# Design review: a minibinder against D-alanine–D-alanine ligase

The target is D-alanine–D-alanine ligase from Catalimonadaceae, an enzyme that joins two D-alanines for bacterial cell-wall construction. The binder is a 64-residue minibinder.

Target sequence: MKQTIAVVAGGSSSEYVISMKSAGLIMNCIDQERFDPYLVVIEKASWYAKHQNQAYPINRDDFSFKLNGHKIRFDFVYNIIHGTPGEDGKIQGYFDLLGIPYTGCDVTTSAITFNKSICKQLVHSHGVTTPQSIILRQSQPYTMAKLLQELNFPCFVKPNNGGSSFGASKVDQPEELEAAIAKAFEHDHEILIEEYILGRELTCGVYWEDGMARALPITEVVSKNAFFDYQAKYEGASEEITPARVDEDTTNRCQRLTERIYTLLGCRGLARIDYLMKDGELYFIEANTTPGCSPESIIPQQIRAAGLDIRKIVNDQLSV

Starting binder sequence: RVIIVSARDEGDSFVLRAEDGRTLRLNRRAARNPAFMEDVARFLEEQGKPAAAAELRRWARRNR

Here is the predicted structure of the unmutated complex.
Amino acid sequence: MKQTIAVVAGGSSSEYVISMKSAGLIMNCIDQERFDPYLVVIEKASWYAKHQNQAYPINRDDFSFKLNGHKIRFDFVYNIIHGTPGEDGKIQGYFDLLGIPYTGCDVTTSAITFNKSICKQLVHSHGVTTPQSIILRQSQPYTMAKLLQELNFPCFVKPNNGGSSFGASKVDQPEELEAAIAKAFEHDHEILIEEYILGRELTCGVYWEDGMARALPITEVVSKNAFFDYQAKYEGASEEITPARVDEDTTNRCQRLTERIYTLLGCRGLARIDYLMKDGELYFIEANTTPGCSPESIIPQQIRAAGLDIRKIVNDQLSV
Amino acid sequence: RVIIVSARDEGDSFVLRAEDGRTLRLNRRAARNPAFMEDVARFLEEQGKPAAAAELRRWARRNR
Repeated sequence: MKQTIAVVAGGSSSEYVISMKSAGLIMNCIDQERFDPYLVVIEKASWYAKHQNQAYPINRDDFSFKLNGHKIRFDFVYNIIHGTPGEDGKIQGYFDLLGIPYTGCDVTTSAITFNKSICKQLVHSHGVTTPQSIILRQSQPYTMAKLLQELNFPCFVKPNNGGSSFGASKVDQPEELEAAIAKAFEHDHEILIEEYILGRELTCGVYWEDGMARALPITEVVSKNAFFDYQAKYEGASEEITPARVDEDTTNRCQRLTERIYTLLGCRGLARIDYLMKDGELYFIEANTTPGCSPESIIPQQIRAAGLDIRKIVNDQLSV
Repeated sequence: RVIIVSARDEGDSFVLRAEDGRTLRLNRRAARNPAFMEDVARFLEEQGKPAAAAELRRWARRNR
């Protein structure tokens, strides 16, 4: 008897398009001899299932739709919404209330990891190195004079909640700070002003297998690249190197740390932990509990580098 | 020097994957730079990938 799966994609964040591409990969991976998958798209005011190039409205009271006069209900959800409402606990709460199981992190883990300040404090309390930071809330008073007394430059100003770099600014000079704060507040009512760590960007995927967290090969992200013969810097380009060109000791430390953080936070499914490495020390930056999973996203790059079968990994998450 | 084995429209990014495991990701800011986009398209053409270059130019237009 086949279980009916909703592959849930879209969302109301800037990562809608990536989510739809990720869902395409997931839909192609699902074993249709075992499962009956439907793409379900969550847009602002419109939730619909796609089937044979037609859209069918979702009844939000029970997360169902009608197909040929029959009510289709879902036994399980594969959640691939990046950002809100799929990564912050909101859609998870909806499914919890309906009693529908889903992939990935639960409400608690999603909410904790979506909030950068809370996540950093939690992992820091367990001995994980984190950048120093100040949180500002739009509803709470602050003065530029007081901030300038407490901050060193350069620093990063970014929205506190979210899985993307939207609204983030590197602030090199004090006079740039007010504009950076205003920009970040366009995207969130809470913002983080974080110590600038001049280091190598590393990111490590991790997934659950056989009762334990398993780290994937590490990716290094390079903002300044030599991919072309030009030395000219082009904005909007980053180079991703998988596996990262770091020694075996660094690889092992990063992977073990990633597995530890994954377990500590109560993660499920595929996740990705982002770091900055300075002088051999790994600084935790953020946890992505619904990481991008389009064919050229970092997680699939890491799975390929490991020689692993992404189809198996996807289908294993659907064990009900 | 870099040999490209795939180039794909990934939605809000366009991604080139090299034979040696390196990946170059272009975002919307890159799309807003026509000179850069043409440099990348010509690079793909020089690699024998004119279909990928055309796809890049379409992606760049959609993301400006």

The site combines several surfaces. An exposed strand, A237 to I241, offers backbone for pairing and carries the acidic side chains E239 and E240. Beside it lie the aromatics F227, F228, Y230 and Y234. A loop from S294 to S297 includes P295 and the acidic E296, with K21 and I18 on a nearby helix. R245 and R304 add positive charge.

Every structure and every binding effect described here is computed; none has been measured. Each variant is compared with the incumbent, the best design so far, and replaces it only when predicted to be better.

## 1. R8→F

This variant makes one replacement, R8→F, on the binder's first strand. It outperforms the starting design in silico and becomes the incumbent. The starting design has no confidently predicted placement on the target, so R8 has no old contacts to describe. F8, in contrast, is modelled against the target's K21, S294, P295 and E296. A likely reason is that a flat, apolar ring suits the proline surface, whereas arginine would bring a second positive charge close to K21.

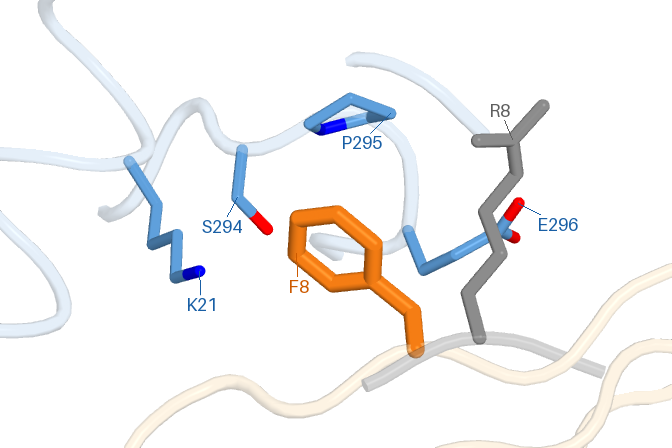
R8→F on the binder, shown with target residues K21, S294, P295 and E296; the old side chain is gray, the new one orange and the target blue. Each close-up shows one of several predicted models, with close polar atoms joined by dashes; the text follows the consensus of the predictions, so the two can differ.

## 2. T23→N / R29→Q

Two replacements are made together: T23→N on the third strand and R29→Q on the first helix. Predicted binding is essentially unchanged, so the incumbent stays. T23 pairs with the target's E240 through backbone, and its side chain also hydrogen-bonds to E240 and Q301. N23 keeps the backbone pairing but loses the side-chain bonds. At position 29, a salt bridge to E235 gives way to a hydrogen bond with the same residue. The retained backbone pairing and the new polar contact may explain why so little changes, though the pair cannot be separated.

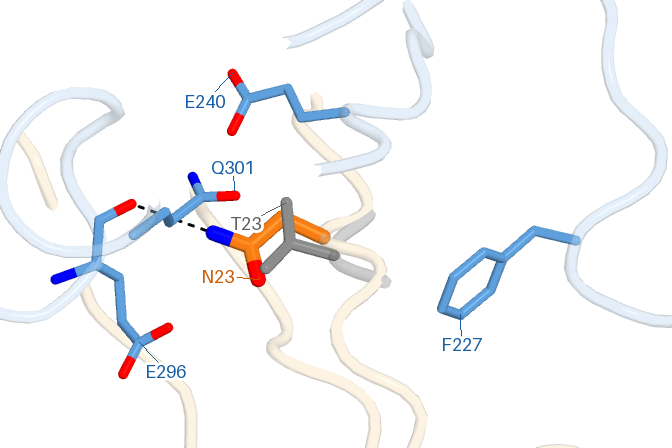
T23→N on the binder, shown with target residues F227, E240, E296 and Q301.

## 3. F36→Y

The replacement is F36→Y, on the second helix. It is predicted to be tolerated, with no clear gain or loss, and the incumbent is kept. F36 lies against the target's Y234 and A237, and Y36 touches the same two residues. The likely reason is that tyrosine keeps the aromatic ring and adds only a hydroxyl. Elsewhere, the binder's R22 picks up a contact with F227.

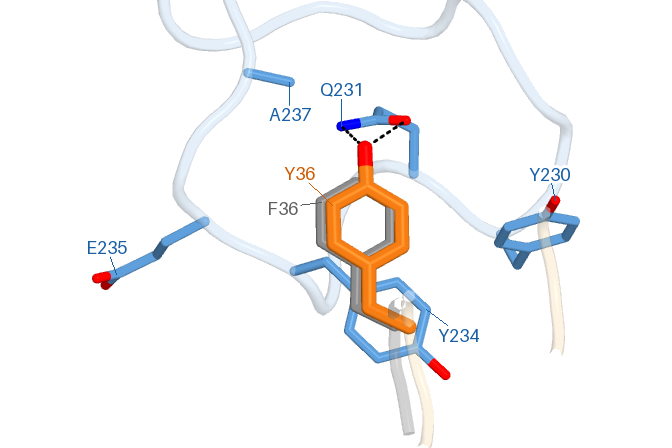
F36→Y on the binder, shown with target residues Y230, Q231, Y234, E235 and A237.

## 4. R25→A

Here R25, in the middle of the third strand, is replaced by alanine. The effect is predicted to be severely damaging, and the incumbent stays. R25 does three jobs: its backbone pairs with the target's S238, its side chain forms a salt bridge with E240, and that side chain also hydrogen-bonds to the backbone of E296. With A25 the model no longer places the binder confidently, so no new contacts can be read. Alanine has neither charge nor reach, which probably costs the link between the target's strand and its E296 loop.

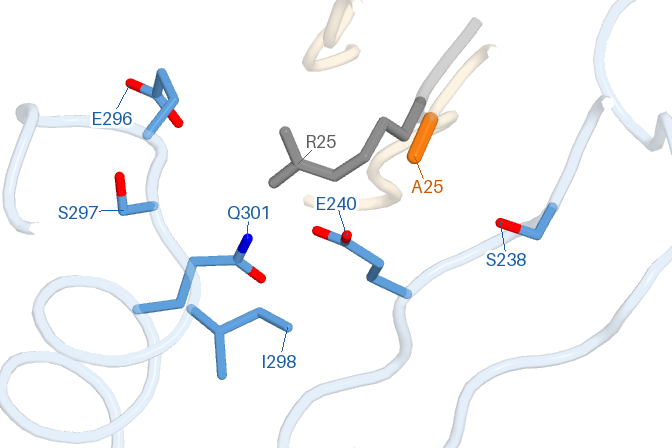
R25→A on the binder, shown with target residues S238, E240, E296, S297, I298 and Q301.

## 5. E10→Q / L24→A

This variant pairs E10→Q, in a loop after the first strand, with L24→A on the third strand. It underperforms the incumbent in silico and is not carried forward. E10 sits against I18 and S294 and hydrogen-bonds to S294 and S297, while L24 fills space beside F227 and F228. The new variant lacks a confident placement, so neither Q10 nor A24 has contacts to report. Loss of negative charge at one position and of apolar bulk at the other are both plausible causes, but this variant cannot divide the blame.

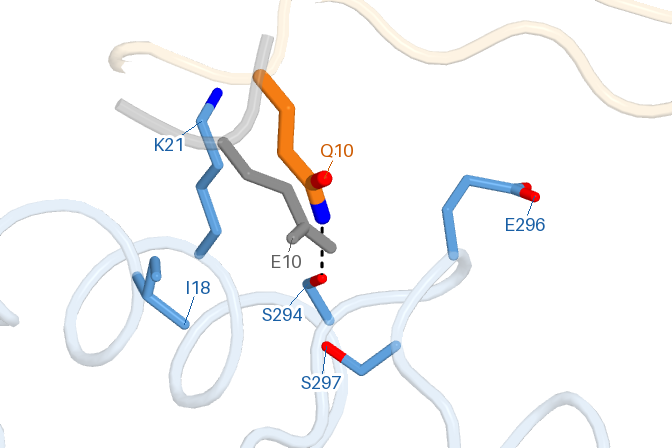
E10→Q on the binder, shown with target residues I18, K21, S294, E296 and S297.

## 6. R17→I

On the second strand, R17 is replaced by isoleucine. Predicted binding is weaker, and the incumbent remains. R17 rests against the target's E296 and forms a salt bridge with it, despite lying near the like-charged R304. I17 comes with no confident placement of the binder. Isoleucine removes the repulsion from R304 but also the attraction to E296, and the latter appears to matter more.

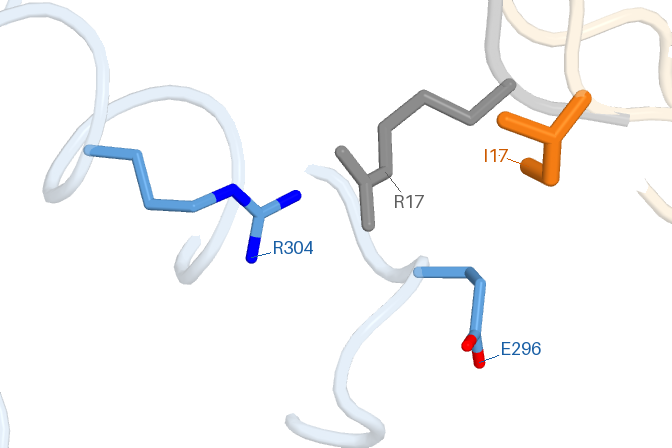
R17→I on the binder, shown with target residues E296 and R304.

## 7. D12→N / R29→E / F43→D

Three replacements arrive together: D12→N in a loop, R29→E on the first helix and F43→D on the second helix. The modelled interaction gets stronger, and this variant becomes the incumbent. D12 only touches S14, whereas N12 hydrogen-bonds to that residue's backbone. R29 had a salt bridge with E235; E29 keeps contact with E235 and G236 but now sits near a like charge. F43 leaned on F228, while D43 hydrogen-bonds to Y230. Around them, V2, I4 and A18 gain contacts with F228, while R22 loses its salt bridge with E239 and both I4 and L24 move off F227. The new polar contacts may help, but no single replacement can be credited.

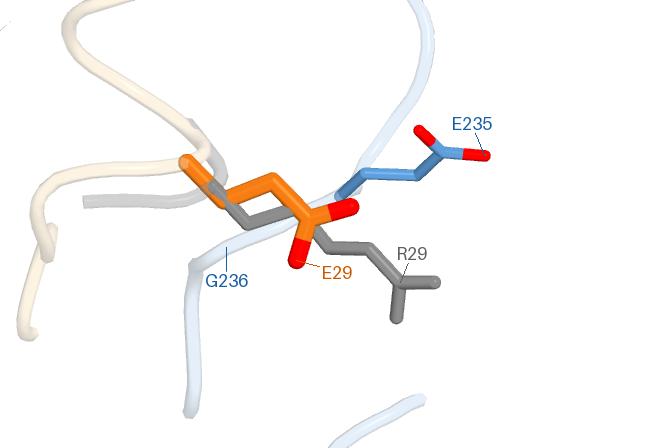
R29→E on the binder, shown with target residues E235 and G236.

## 8. S6→T

The replacement is S6→T, on the first strand. It is predicted to be advantageous and is carried forward as the new incumbent. The contacts do not explain why: S6 hydrogen-bonds to the target's E296, while T6 merely grazes it. The gain is real in the ranking, but its origin is not visible at this interface.

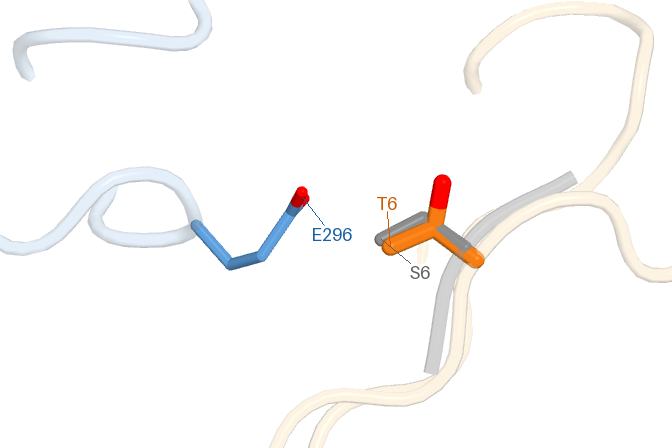
S6→T on the binder, shown with target residue E296.

## 9. E10→D

E10 is replaced by aspartate, which keeps the charge on a shorter side chain. The modelled interaction gets weaker, so the incumbent stays. E10 touches I18 and S294 and hydrogen-bonds to S294 and S297; D10 retains only the bond to S294. Reach is the probable difference, since the charge is the same. New contacts from L24 to Y234 and from F36 to A232 do not make up for it.

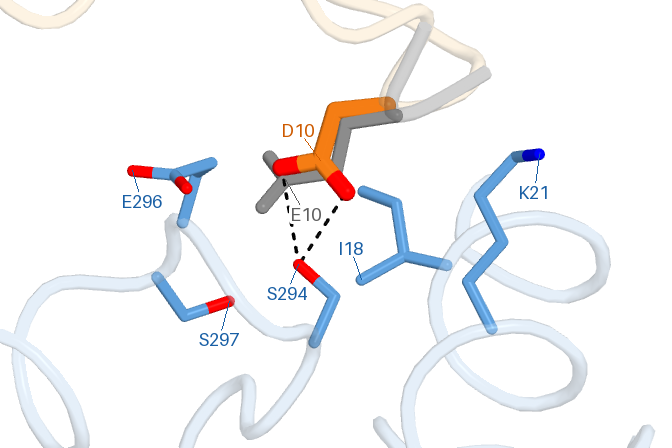
E10→D on the binder, shown with target residues I18, K21, S294, E296 and S297.

## 10. F36→Y

F36→Y returns, now on a changed background. This time it is predicted to be damaging, and the incumbent is kept. F36 in the current design touches Y230 as well as Y234 and A237; Y36 keeps the last two but not Y230. The same replacement was neutral when F36 had no Y230 contact to lose, so the added polar hydroxyl may cost more in this tighter apolar setting. That reading is tentative.

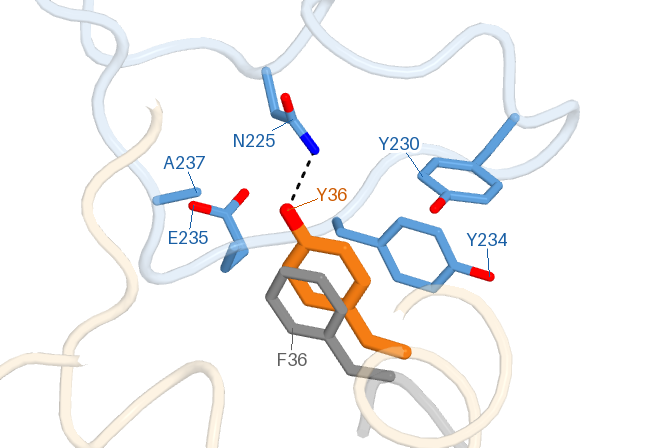
F36→Y on the binder, shown with target residues N225, Y230, Y234, E235 and A237.

## 11. N27→T

N27, in the loop after the third strand, is replaced by threonine. The variant falls behind the incumbent in silico and is set aside. N27 pairs with the target's G236 through backbone and lies against it. T27 keeps both features and even adds a side-chain hydrogen bond to the G236 backbone. On contacts alone this should be no worse, so the predicted loss is left unexplained.

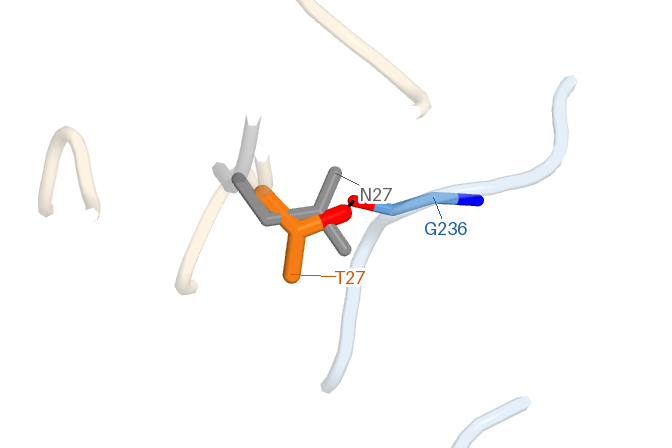
N27→T on the binder, shown with target residue G236.

## 12. F8→R / F36→Y

Two aromatic positions change at once: F8→R on the first strand and F36→Y on the second helix. Predicted binding is far weaker, and the incumbent stays. R8 still touches P295 and E296 but gives up S294. Y36 keeps Y230 and Y234 but loses A237. E10 also shifts, leaving I18 and S297 for contacts with E296, including a hydrogen bond to its backbone. A charged side chain is a poor substitute for an apolar ring, but this pairing alone does not show which replacement does the harm.

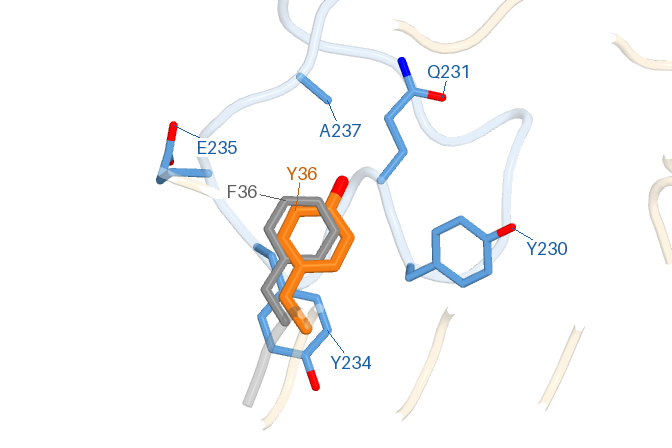
F36→Y on the binder, shown with target residues Y230, Q231, Y234, E235 and A237.

## 13. D9→W

At the end of the first strand, D9 is replaced by tryptophan. The outcome is predicted to be severely damaging, and the incumbent remains. D9 makes only slight contact with the target's K21, and the W9 variant has no confident placement. Exchanging a small acid near a lysine for a large neutral ring probably sacrifices favorable charge and adds bulk that the site does not accommodate.

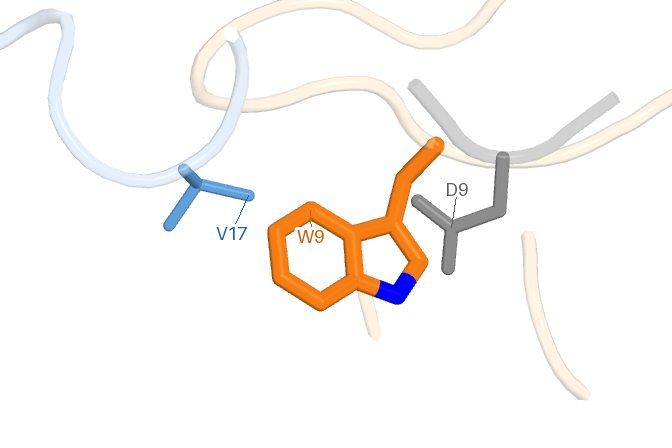
D9→W on the binder, shown with target residue V17.

## 14. F8→R

F8→R is now tested by itself. It underperforms the incumbent by a wide margin in silico and is not adopted. F8 touches S294, P295 and E296, whereas R8 keeps only P295. E10 again leaves I18 and S297 for E296, and L16 gains contact with Y230. This variant isolates position 8: its reversal is enough for a large predicted loss, with or without a change at position 36. Arginine's charge near K21 and its lack of an apolar ring fit both this result and the first trial.

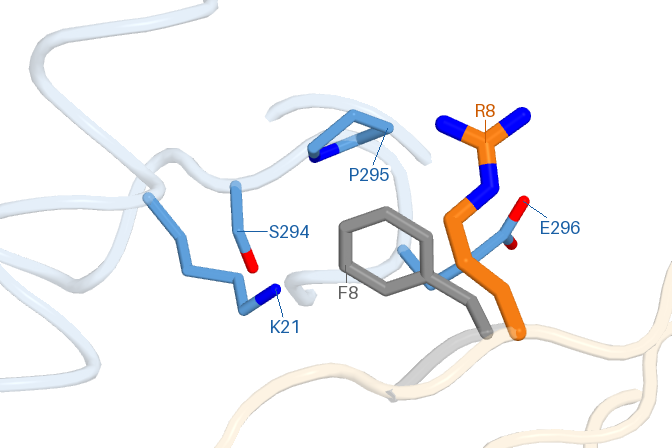
F8→R on the binder, shown with target residues K21, S294, P295 and E296.

## 15. D20→Q / A35→D

This variant joins D20→Q, in the loop before the third strand, with A35→D at the second helix. Predicted binding is stronger, and it becomes the incumbent. D20 grazes F227; Q20 grazes both F227 and T242. A35 makes slight contact with Y234, while D35 lies against it and hydrogen-bonds to it through the binder's backbone. Nearby, G21 gains backbone pairing with T242 and R22 reaches F228, although T23 loses its side-chain bond to E240. The extra pairing along the target's strand may contribute, but the two replacements are not separated.

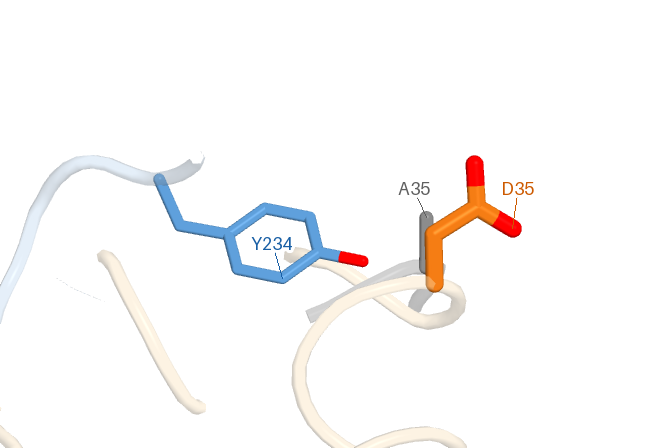
A35→D on the binder, shown with target residue Y234.

## 16. L24→Y

L24, on the third strand, is replaced by tyrosine. The modelled interaction gets weaker, and the incumbent is retained. L24 nestles among F228, Y230, Q231, A237 and E239. Y24 instead touches F227 and E239 and gains a hydrogen bond to E239, while A18 and R22 lose contacts with F228. The larger, more polar side chain seems to fit this apolar pocket less well, and one new hydrogen bond does not compensate.

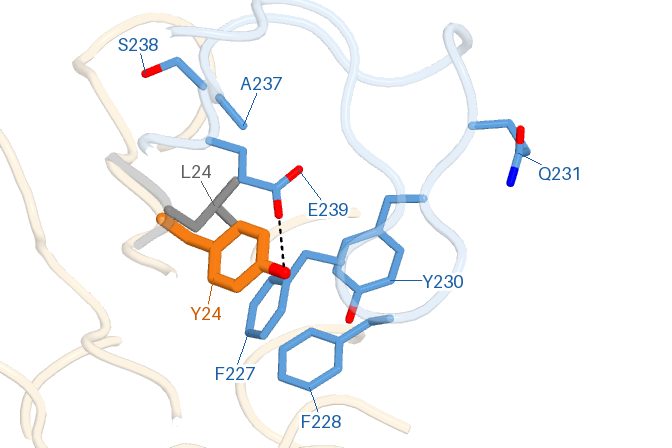
L24→Y on the binder, shown with target residues F227, F228, Y230, Q231, A237, S238 and E239.

## The final design

The best design overall is the one set by D20→Q / A35→D. It also carries R8→F, D12→N, R29→E, F43→D and S6→T, and it is predicted to be far better than the start, with a confidently modelled interface.

Final binder sequence: RVIIVTAFDEGNSFVLRAEQGRTLRLNREAARNPDFMEDVARDLEEQGKPAAAAELRRWARRNR

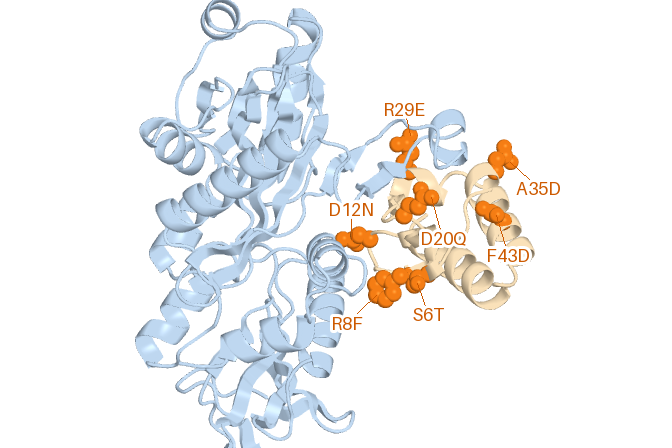
The whole final complex, with the target in pale blue, the binder in pale orange and the side chains that differ from the start as orange spheres.

## What this target wants from a binder

The predictions favor a binder whose third strand pairs with the target's exposed strand, with G21, T23, R25 and N27 meeting T242, E240, S238 and G236 through backbone. Within that strand, R25 should stay a long, positive side chain that can serve both E240 and E296. Position 24 favors leucine: tyrosine alone is worse, and alanine is worse in a variant that also changes E10.

Against the S294 to S297 loop, position 8 has the clearest case. Phenylalanine is favored and arginine disfavored, in both directions of exchange. E10 appears to need its length as well as its charge, R17 is favored for its attraction to E296, and tryptophan should be avoided at position 9 near K21.

On the second helix, phenylalanine is the safer choice at position 36, since tyrosine ranges from neutral to worse depending on background. N27 is favored over threonine, and T6 over serine, for reasons the contacts do not reveal.

Other lessons are looser. N12, E29 and D43 improved the design only as a group, as did Q20 and D35, so their separate values are unknown. The salt bridge from R29 to E235 appears dispensable, because it was lost once without clear cost and once within a better variant. Contacts such as R1 with D229 and D39 with K233 look sensible on charge, but no replacement has tested them.